The chemical problem at this site is how to cover exposed aromatic and aliphatic side chains while accommodating the charged and polar groups scattered among them. The target is the Miro domain of mitochondrial Rho GTPase 1 from Cryptococcus neoformans, and the binder is a helical minibinder of 63 residues. All structures and effects on binding here come from computation rather than measurement.

Target sequence: RDLVRIVLVGDDGVGKSSIITSLIKEAFVTNVPHVVPEVTIPPEITPENFTTSIVDTSSNPRSRPHLLSSISRAHVICLVYSIADPSSFDRVAEYWLPLFRREGINVPVILVGNKIDLRGGRVTNQGLEDESAPIMREFKEVETVVECSALLPLNVSEVFYFAQKAVLH

Starting binder: MSRVFSEEDFKMHLKFNRLKQDAEGKSKEEALEALKKFMEKHKGNNSDLLEFLVEKFLKRFLQ

Predicted starting complex, target first:
């Protein structure tokens, strides 16, 4: 494999574009586009030394053709919710994961809980394990769960590390 | 079908997040000592993951 295509999905407003921007530029700021153009990262600056394509999406219904096309070409999906928006977490199991199954998507999924800065940057081991266990039990395609903040930043590189390793296994 | 990351890997990563959070208020010496204890406790686990996490920790707290 010469290319790893990582596709970020999730409800608009959870911070998908900010996560991508935070990975690429530490100086990245408030003027993040609604959807970031596809980014290609050379292999020498990736953890696994593979060319990496990072694809952003929108949950807007008008963007559904692009969303479906993007996930069909994905090698791994980063499904993002916001820890500050409980409805975005509910949609993980109620909407997003079933959508991937209906579309025949068989790639690994990294579940990403963004915006831990609104919780003071703290991850509670018990809370995350308790919330994720039912999802991971029902959906074997969910490889692991990572909490992050694009703002601080915190754990952003880890999201993409987990995504690459899930593909290369 | 099996996952690449075990339950042990997931728990190790969660504990590493706690280590990073606690280190934000510590001196470099205290942060390094905490990291060394973590590495010793987990050296029998996923070495690729641990090495990655350690490198990120060092970069954040040692510049």
């Amino acid at each position: 494999r010469d290319l790893v295509r990582i596709v970020l999905v999730g409800d608009d407003g959870v911070g998908k574009s900010s996560i991508i921007t935070s990975l690429i530029k530490e100086a990245f700021v408030t003027n993040v586009p609604h959807v970031v153009p596809e980014v290609t990262i050379p292999p020498e600056i990736t953890p696994e030394n593979f060319t990496t394509s990072i694809v952003d999406t929108s949950s807007n219904p008008r963007s559904r053709p692009h969303l479906l096309s993007s996930i069909s070409r994905a090698h791994v999906i980063c499904l993002v919710y916001s820890i500050a928006d409980p409805s975005s977490f509910d949609r993980v199991a109620e909407y997003w994961l079933p959508l991937f199954r209906r579309e025949g998507i068989n790639v690994p999924v990294i579940l990403v809980g963004n915006k831990i800065d609104l919780r003071g940057g703290r991850v509670t081991n018990q809370g995350l394990e308790d919330e994720s266990a039912p999802i991971m039990r029902e959906f074997k395609e969910v490889e692991t769960v990572v909490e992050c903040s694009a703002l601080l930043p915190l754990n952003v590189s880890e999201v993409f590390y987990f995504a690459q390793k899930a593909v290369l296994h | 079908m099996s996952r690449v990351f075990s339950e042990e890997d997931f728990k190790m990563h969660l504990k590493f997040n706690r280590l990073k959070q606690d280190a934000e208020g510590k001196s470099k010496e205290e942060a390094l000592e905490a990291l060394k204890k973590f590495m010793e406790k987990h050296k029998g686990n996923n070495s690729d993951l641990l090495e990655f996490l350690v490198e990120k920790f060092l970069k954040r707290f040692l510049q």

Residues numbered above 100 are the target's, and lower numbers are the binder's unless stated otherwise. The binder's N-terminal loop runs along Glu143, its first helix spans the surface from Val145 to Arg122, and its third helix lies against Tyr161. Each variant is built on the current lead, initially the starting binder, and compared with it.

With tyrosine in place of Val4 and glutamine in place of Lys56, the design is predicted to bind better and becomes the current lead. In the loop, Tyr4 keeps the backbone hydrogen bond to Glu143 and the contact with His169, but leans on Lys165 instead of Glu143 and Ala166. On the third helix, Gln56 only grazes Ser157, where lysine was packed. Either swap could be responsible.

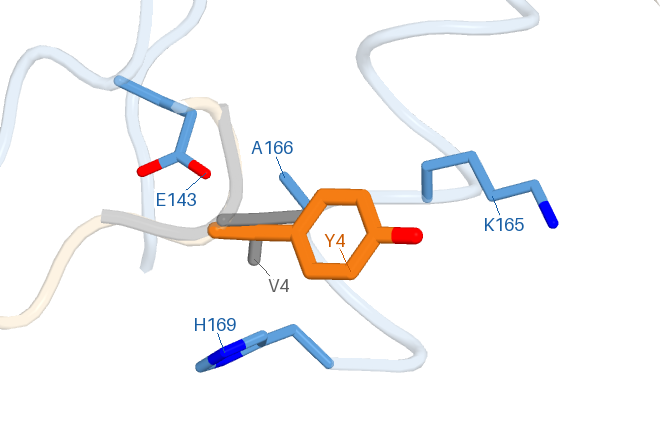
Tyrosine in place of Val4 near Glu143, Lys165 and His169, with the old side chain gray, the new one orange and target residues blue. Only one of the repeated predictions is pictured each time, with dashes for its possible hydrogen bonds; the text counts only contacts that most of the models share.

Arginine in place of Phe10 and glutamine in place of Lys20, both on the first helix, leave predicted binding about the same, so neither is kept. Arg10 leaves Glu129 and Val145 to lie against Met136 and hydrogen-bond to Thr144. Gln20 loses lysine's hydrogen bond to Asn155 and salt bridge with Glu158. The gains and losses may cancel.

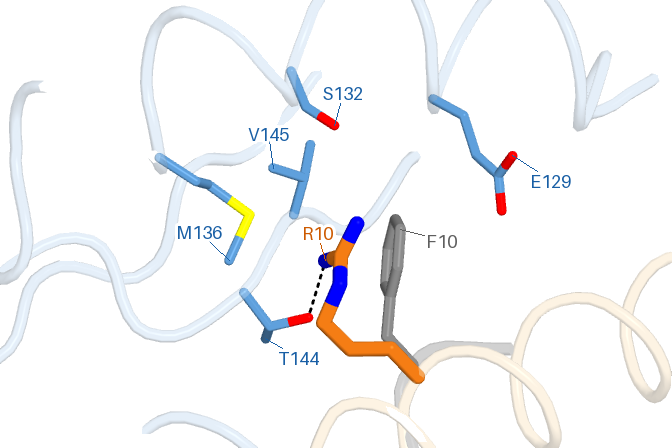
Arginine in place of Phe10, with target residues Glu129, Met136, Thr144 and Val145.

A variant with valine in place of Tyr4, glutamate in place of Gln21 and isoleucine in place of Leu58 is predicted to match the current lead, which stays. Glu21 adds a salt bridge with Arg122, Val4 gives up Lys165, and position 58 remains off the interface. Tyrosine therefore seems dispensable at position 4, at least in this company.

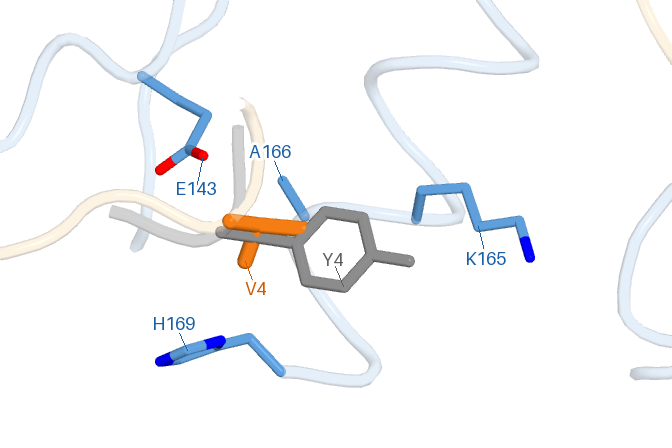
Valine in place of Tyr4, beside the target's Glu143, Lys165 and His169.

Putting tyrosine in place of Phe10 and phenylalanine in place of His13 makes no real difference to predicted binding, and the pair is dropped. Phe13 retains Val146 and Phe162 while reaching Asn155 and Glu158, and Tyr10 hydrogen-bonds to the Val145 backbone. However, the loop loses its backbone hydrogen bonds to Glu143, which may offset those additions.

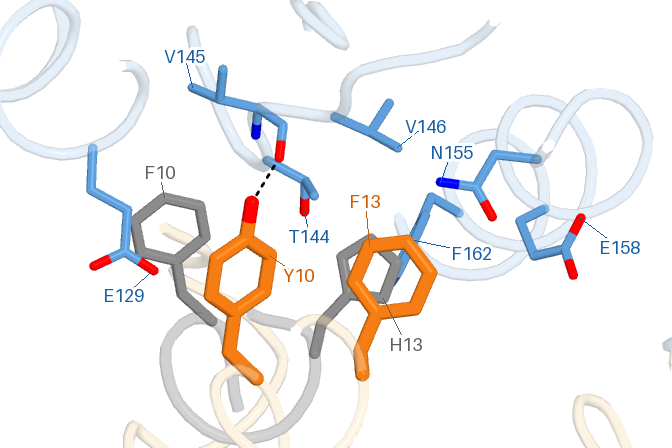
Phenylalanine in place of His13 and tyrosine in place of Phe10, with the target's Val145, Val146 and Phe162.

Valine in place of Tyr4, tyrosine in place of His13 and glutamate in place of Asp48 also give a predicted tie and are set aside. Tyr13 adds contact with Glu158. On the third helix, the binder's Glu48 preserves the salt bridge with Lys165 but loses aspartate's hydrogen bonds to Tyr161.

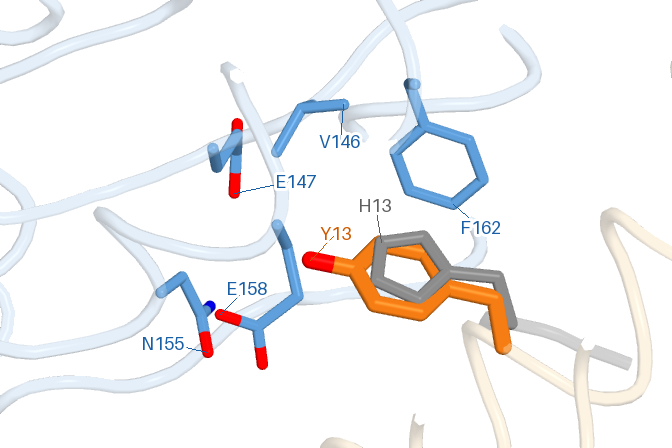
Tyrosine in place of His13, near target residues Val146, Glu158 and Phe162.

With glutamate in place of both Asp48 and Gln56, plus isoleucine in place of Leu58, the design is predicted to bind worse and is discarded. Glu56 gains a hydrogen bond to Ser157 but brings its negative charge close to Glu158. That repulsion is a plausible cause, since the other two swaps have each appeared in neutral variants.

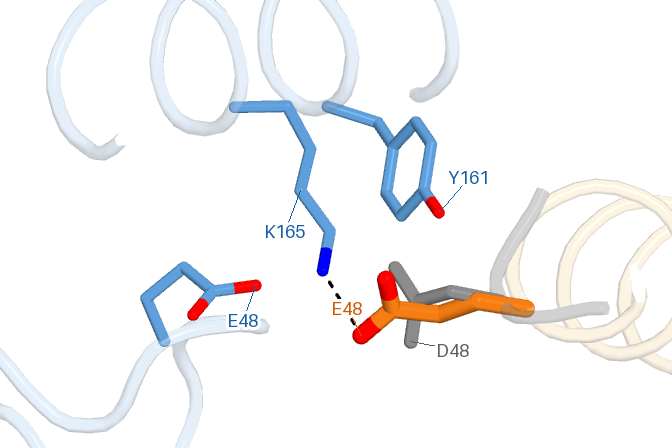
Glutamate in place of the binder's Asp48, with the target's own Glu48, Tyr161 and Lys165.

The next variant has asparagine in place of Leu14, serine in place of Lys20, leucine in place of Asp48 and asparagine in place of Gln56, and it is predicted to bind far worse. Its placement is too uncertain to read new contacts from. The current lead, which stands, rests Leu14 against Asn125, Leu128 and Glu129 and forms salt bridges through Lys20 and Asp48. Removing all of that together probably costs too much.

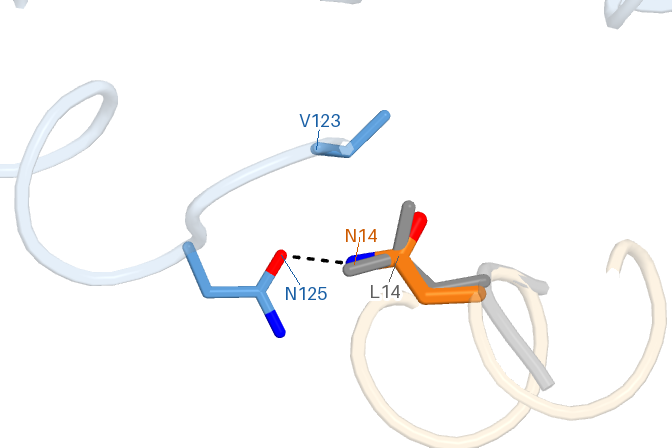
Asparagine in place of Leu14 near the target's Val123 and Asn125, with the old binder overlaid on the new pose.

Threonine in place of both Ser2 and Lys20 leaves predicted binding essentially unchanged and is not adopted. Neither threonine holds a lasting contact. Ser2 had little to lose, but Lys20 engaged Asn155 and Glu158, so its polar contacts appear to contribute little. Exposed charges often interact nearly as well with water as with each other.

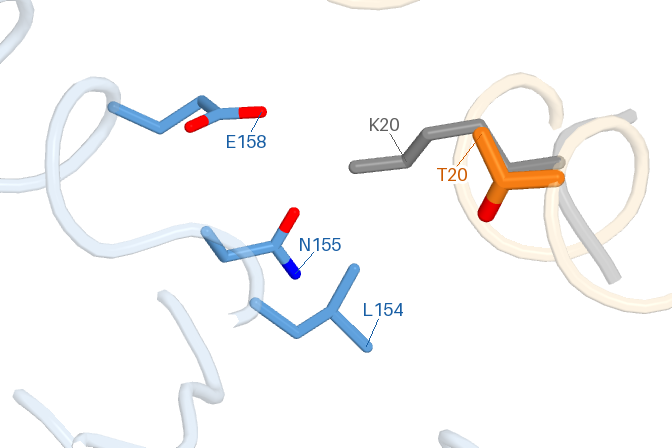
Threonine in place of Lys20, with target residues Leu154, Asn155 and Glu158.

Given histidine in place of Lys11 and asparagine in place of Phe52, the binder is predicted to bind far worse, and both swaps are rejected. Phe52 lay across Ser157, Glu158 and Tyr161, whereas the small, polar asparagine reaches only Tyr161. His11 actually gains a hydrogen bond and packing with Glu129, so the missing ring is the likelier cause.

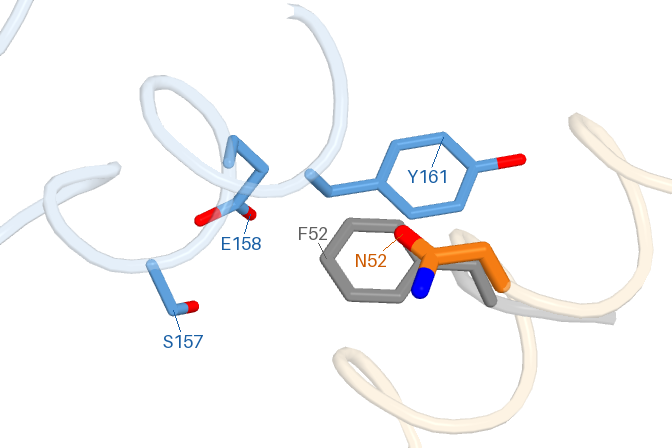
Asparagine in place of Phe52, beside the target's Ser157, Glu158 and Tyr161.

Arginine in place of Phe10 together with phenylalanine in place of His13 is predicted to bind better, and this becomes the current lead. Arg10 lies along Met136 and Thr144, while Phe13 keeps Val146 and Phe162 and adds Glu158. A nonpolar ring plausibly suits that largely hydrophobic patch better than histidine. Still, each swap appeared earlier in a neutral variant, so the credit belongs to the pair.

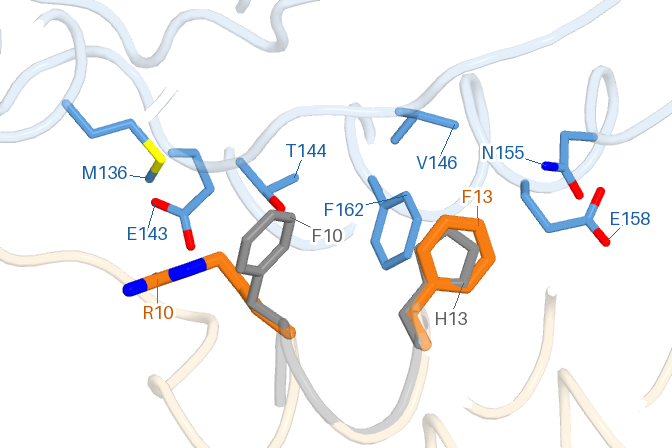
Phenylalanine in place of His13 and arginine in place of Phe10, with the target's Met136, Thr144, Val146 and Phe162.

Predicted binding holds level with phenylalanine in place of Leu14, arginine in place of Lys15 and glutamate in place of Asp48, so nothing carries forward. Phe14 reaches Leu128, which leucine no longer touches in the current lead, and position 15 still only brushes Asn125. Meanwhile, positions 48 and 49 lose their backbone hydrogen bonds to Tyr161.

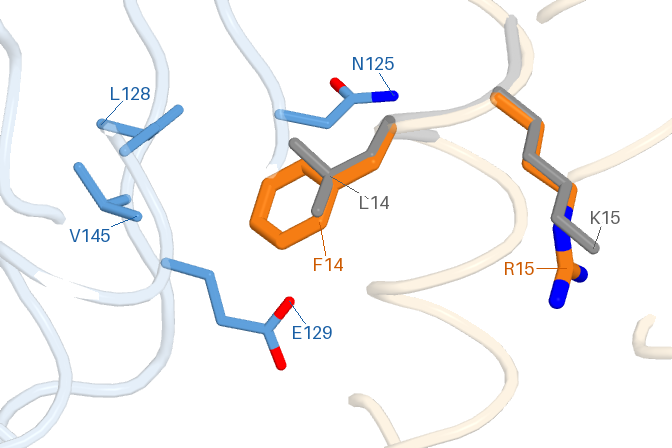
Phenylalanine in place of Leu14 and arginine in place of Lys15, near the target's Asn125, Leu128 and Glu129.

A variant combining asparagine in place of Phe13, threonine in place of Lys15, and valine in place of both Leu49 and Phe52 is predicted to bind far worse and is dropped. No reliable bound arrangement emerges. In the current lead, Phe13, Leu49 and Phe52 jointly cover the surface around Tyr161 and Phe162, so shrinking them all likely hollows out the interface's hydrophobic center.

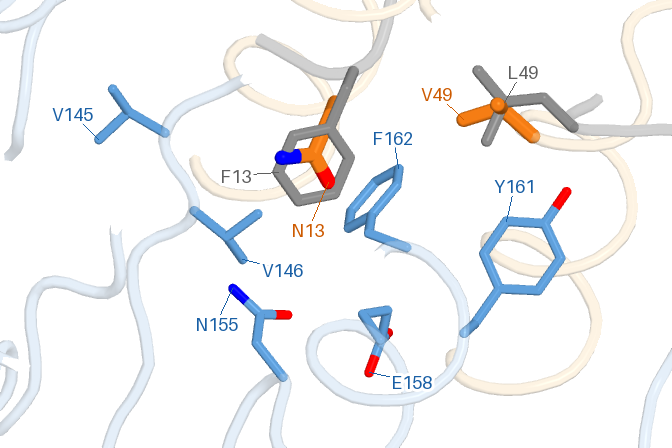
Asparagine in place of Phe13 and valine in place of Leu49, with target residues Val146, Tyr161 and Phe162.

Phenylalanine in place of Leu14, asparagine in place of Gln21 and lysine in place of Asn45 bring no clear predicted change, and the current lead stays. Phe14 picks up Val145 but stops packing against Asn125. Asn21 reproduces glutamine's contacts with Arg122 and the Val123 backbone, while Lys45 sits in a loop without a regular target partner.

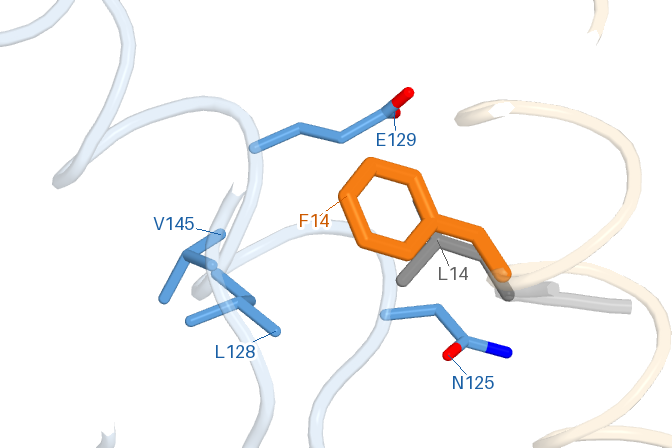
Phenylalanine in place of Leu14, with the target's Asn125, Glu129 and Val145.

With glycine in place of Ser2, tyrosine in place of Phe13 and glutamate in place of Ser47, the design is predicted to bind about equally well and is not retained. Gly2 gains a backbone hydrogen bond to His169, but Tyr13 loses Val146 and neighboring Leu14 lets go of Asn125. Glu47 does not engage the target.

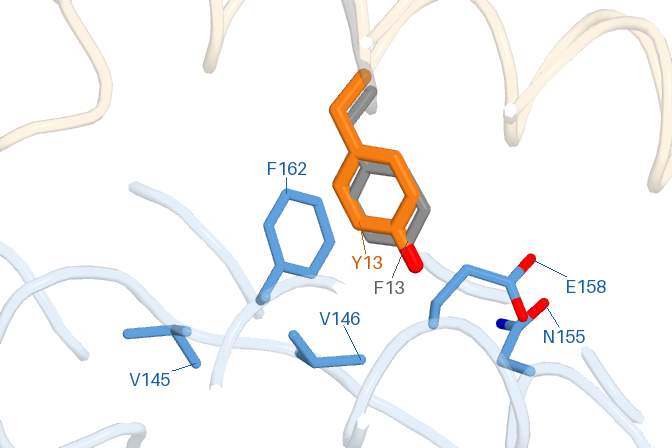
Tyrosine in place of Phe13, beside target residues Val146, Glu158 and Phe162.

Pairing phenylalanine in place of Leu14 with glutamate in place of Asp48 is predicted to be neutral, leaving the current lead as it is. The ring now touches Asn125, Leu128, Glu129 and Val145. That broader coverage may be offset at Tyr161, which loses its contact with Phe5 and its backbone hydrogen bonds with positions 48 and 49.

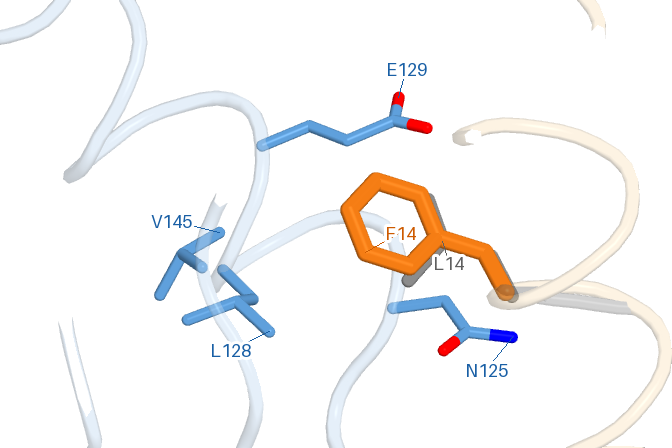
Phenylalanine in place of Leu14, among the target's Asn125, Leu128, Glu129 and Val145.

A variant with serine in place of Arg18, glutamine in place of Lys20, lysine in place of Asn45 and glutamate in place of Asp48 is predicted to bind slightly better, and all four carry forward. Ser18 hydrogen-bonds to Asn125, which arginine only skimmed. Gln20 holds Asn155, and Arg60 takes over the salt bridge with Glu158. The binder's Glu48 still pairs with Lys165, while Lys45 remains off the interface. No single swap can claim this small gain.

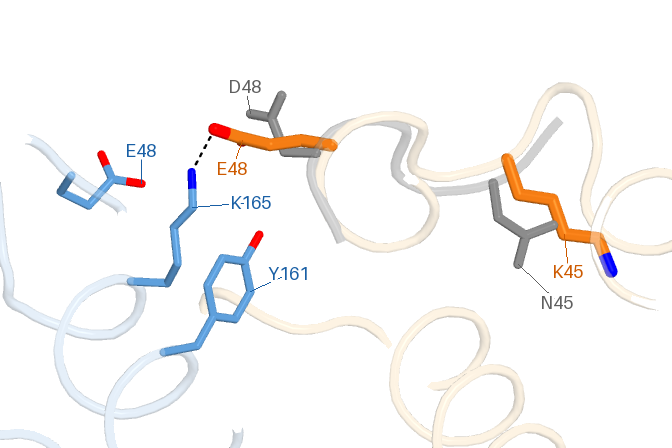
Glutamate in place of Asp48 and lysine in place of Asn45, with the target's Glu48, Tyr161 and Lys165.

With phenylalanine in place of Leu14, asparagine in place of Gln21 and arginine in place of Ala31, the design is predicted to bind better and becomes the current lead. Phe14 adds Leu128 and Val145, and Asn21 adds a backbone hydrogen bond to Arg122. Arg31, on the second helix, makes no persistent target contact. Since Phe14 and Asn21 appeared together in a neutral variant, the benefit may depend on the surrounding sequence or indirectly on Arg31. The contacts do not settle which.

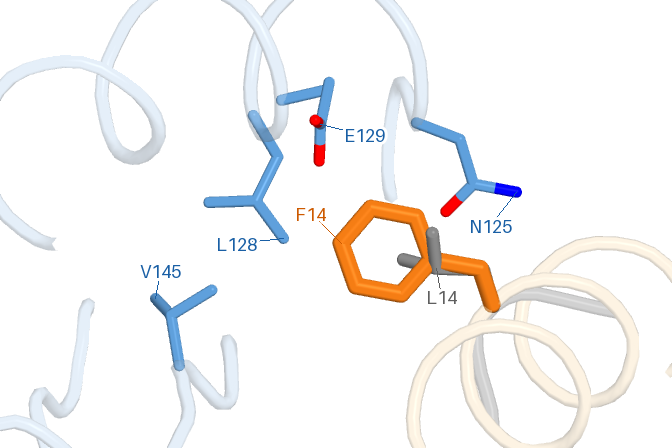
Phenylalanine in place of Leu14, shown with target residues Asn125, Leu128, Glu129 and Val145.

Asparagine in place of Phe16, glutamate in place of Asn21 and phenylalanine in place of Leu49 give a variant that is predicted to bind far worse and is discarded. It cannot be placed on the target with confidence. Glutamate at position 21 was tolerated earlier, so suspicion falls on the others. Phe49 may crowd Tyr161 and Phe162, or losing Phe16, which hardly meets the target, may unsettle the binder's own fold.

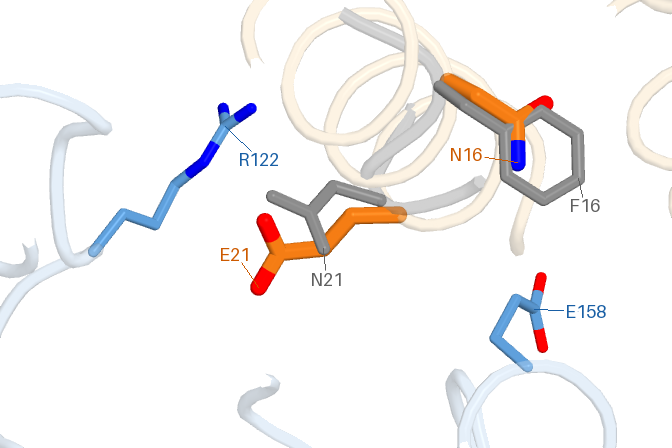
Glutamate in place of Asn21 and asparagine in place of Phe16 near the target's Arg122 and Glu158, with the old binder overlaid on the new pose.

The best design overall is the one that brings in Phe14, Asn21 and Arg31, on top of Tyr4, Arg10, Phe13, Ser18, Gln20, Lys45, Glu48 and Gln56. It is predicted to bind far better than the start, with a confidently modelled interface.

Final binder: MSRYFSEEDRKMFFKFNSLQNDAEGKSKEERLEALKKFMEKHKGKNSELLEFLVEQFLKRFLQ

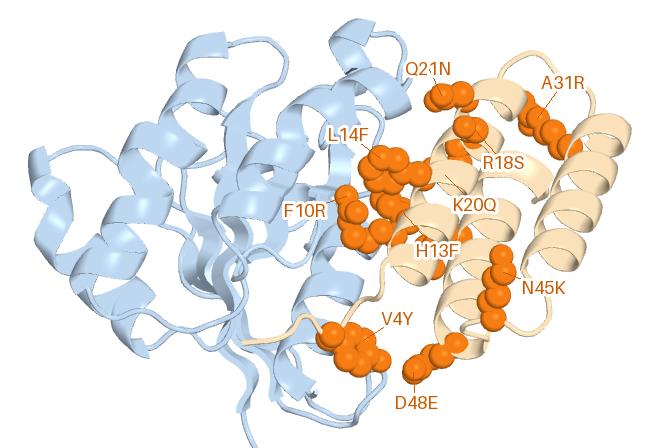
The whole final complex, with the target pale blue, the binder pale orange and side chains that differ from the start as orange spheres.

The predictions favor a hydrophobic center, with Phe13, Leu49 and Phe52 covering Val146, Tyr161 and Phe162, and leucine or phenylalanine at position 14 beside Leu128. Around it, they favor a loop that holds Glu143 through the backbone of positions 4 and 5, arginine at 10 along Met136 when paired with Phe13, and an acid at 48 facing Lys165. Neutral hydrogen-bonding side chains at 17, 18, 20 and 21 suit the polar edge formed by Arg122, Asn125 and Asn155, and a salt bridge from position 20 looks optional.

The cautions all come from combined swaps, so they remain inferences. The predictions argue against small or polar replacements for the central hydrophobic residues, against an acid at 56 next to Glu158, and against enlarging Leu49 while removing the ring at position 16.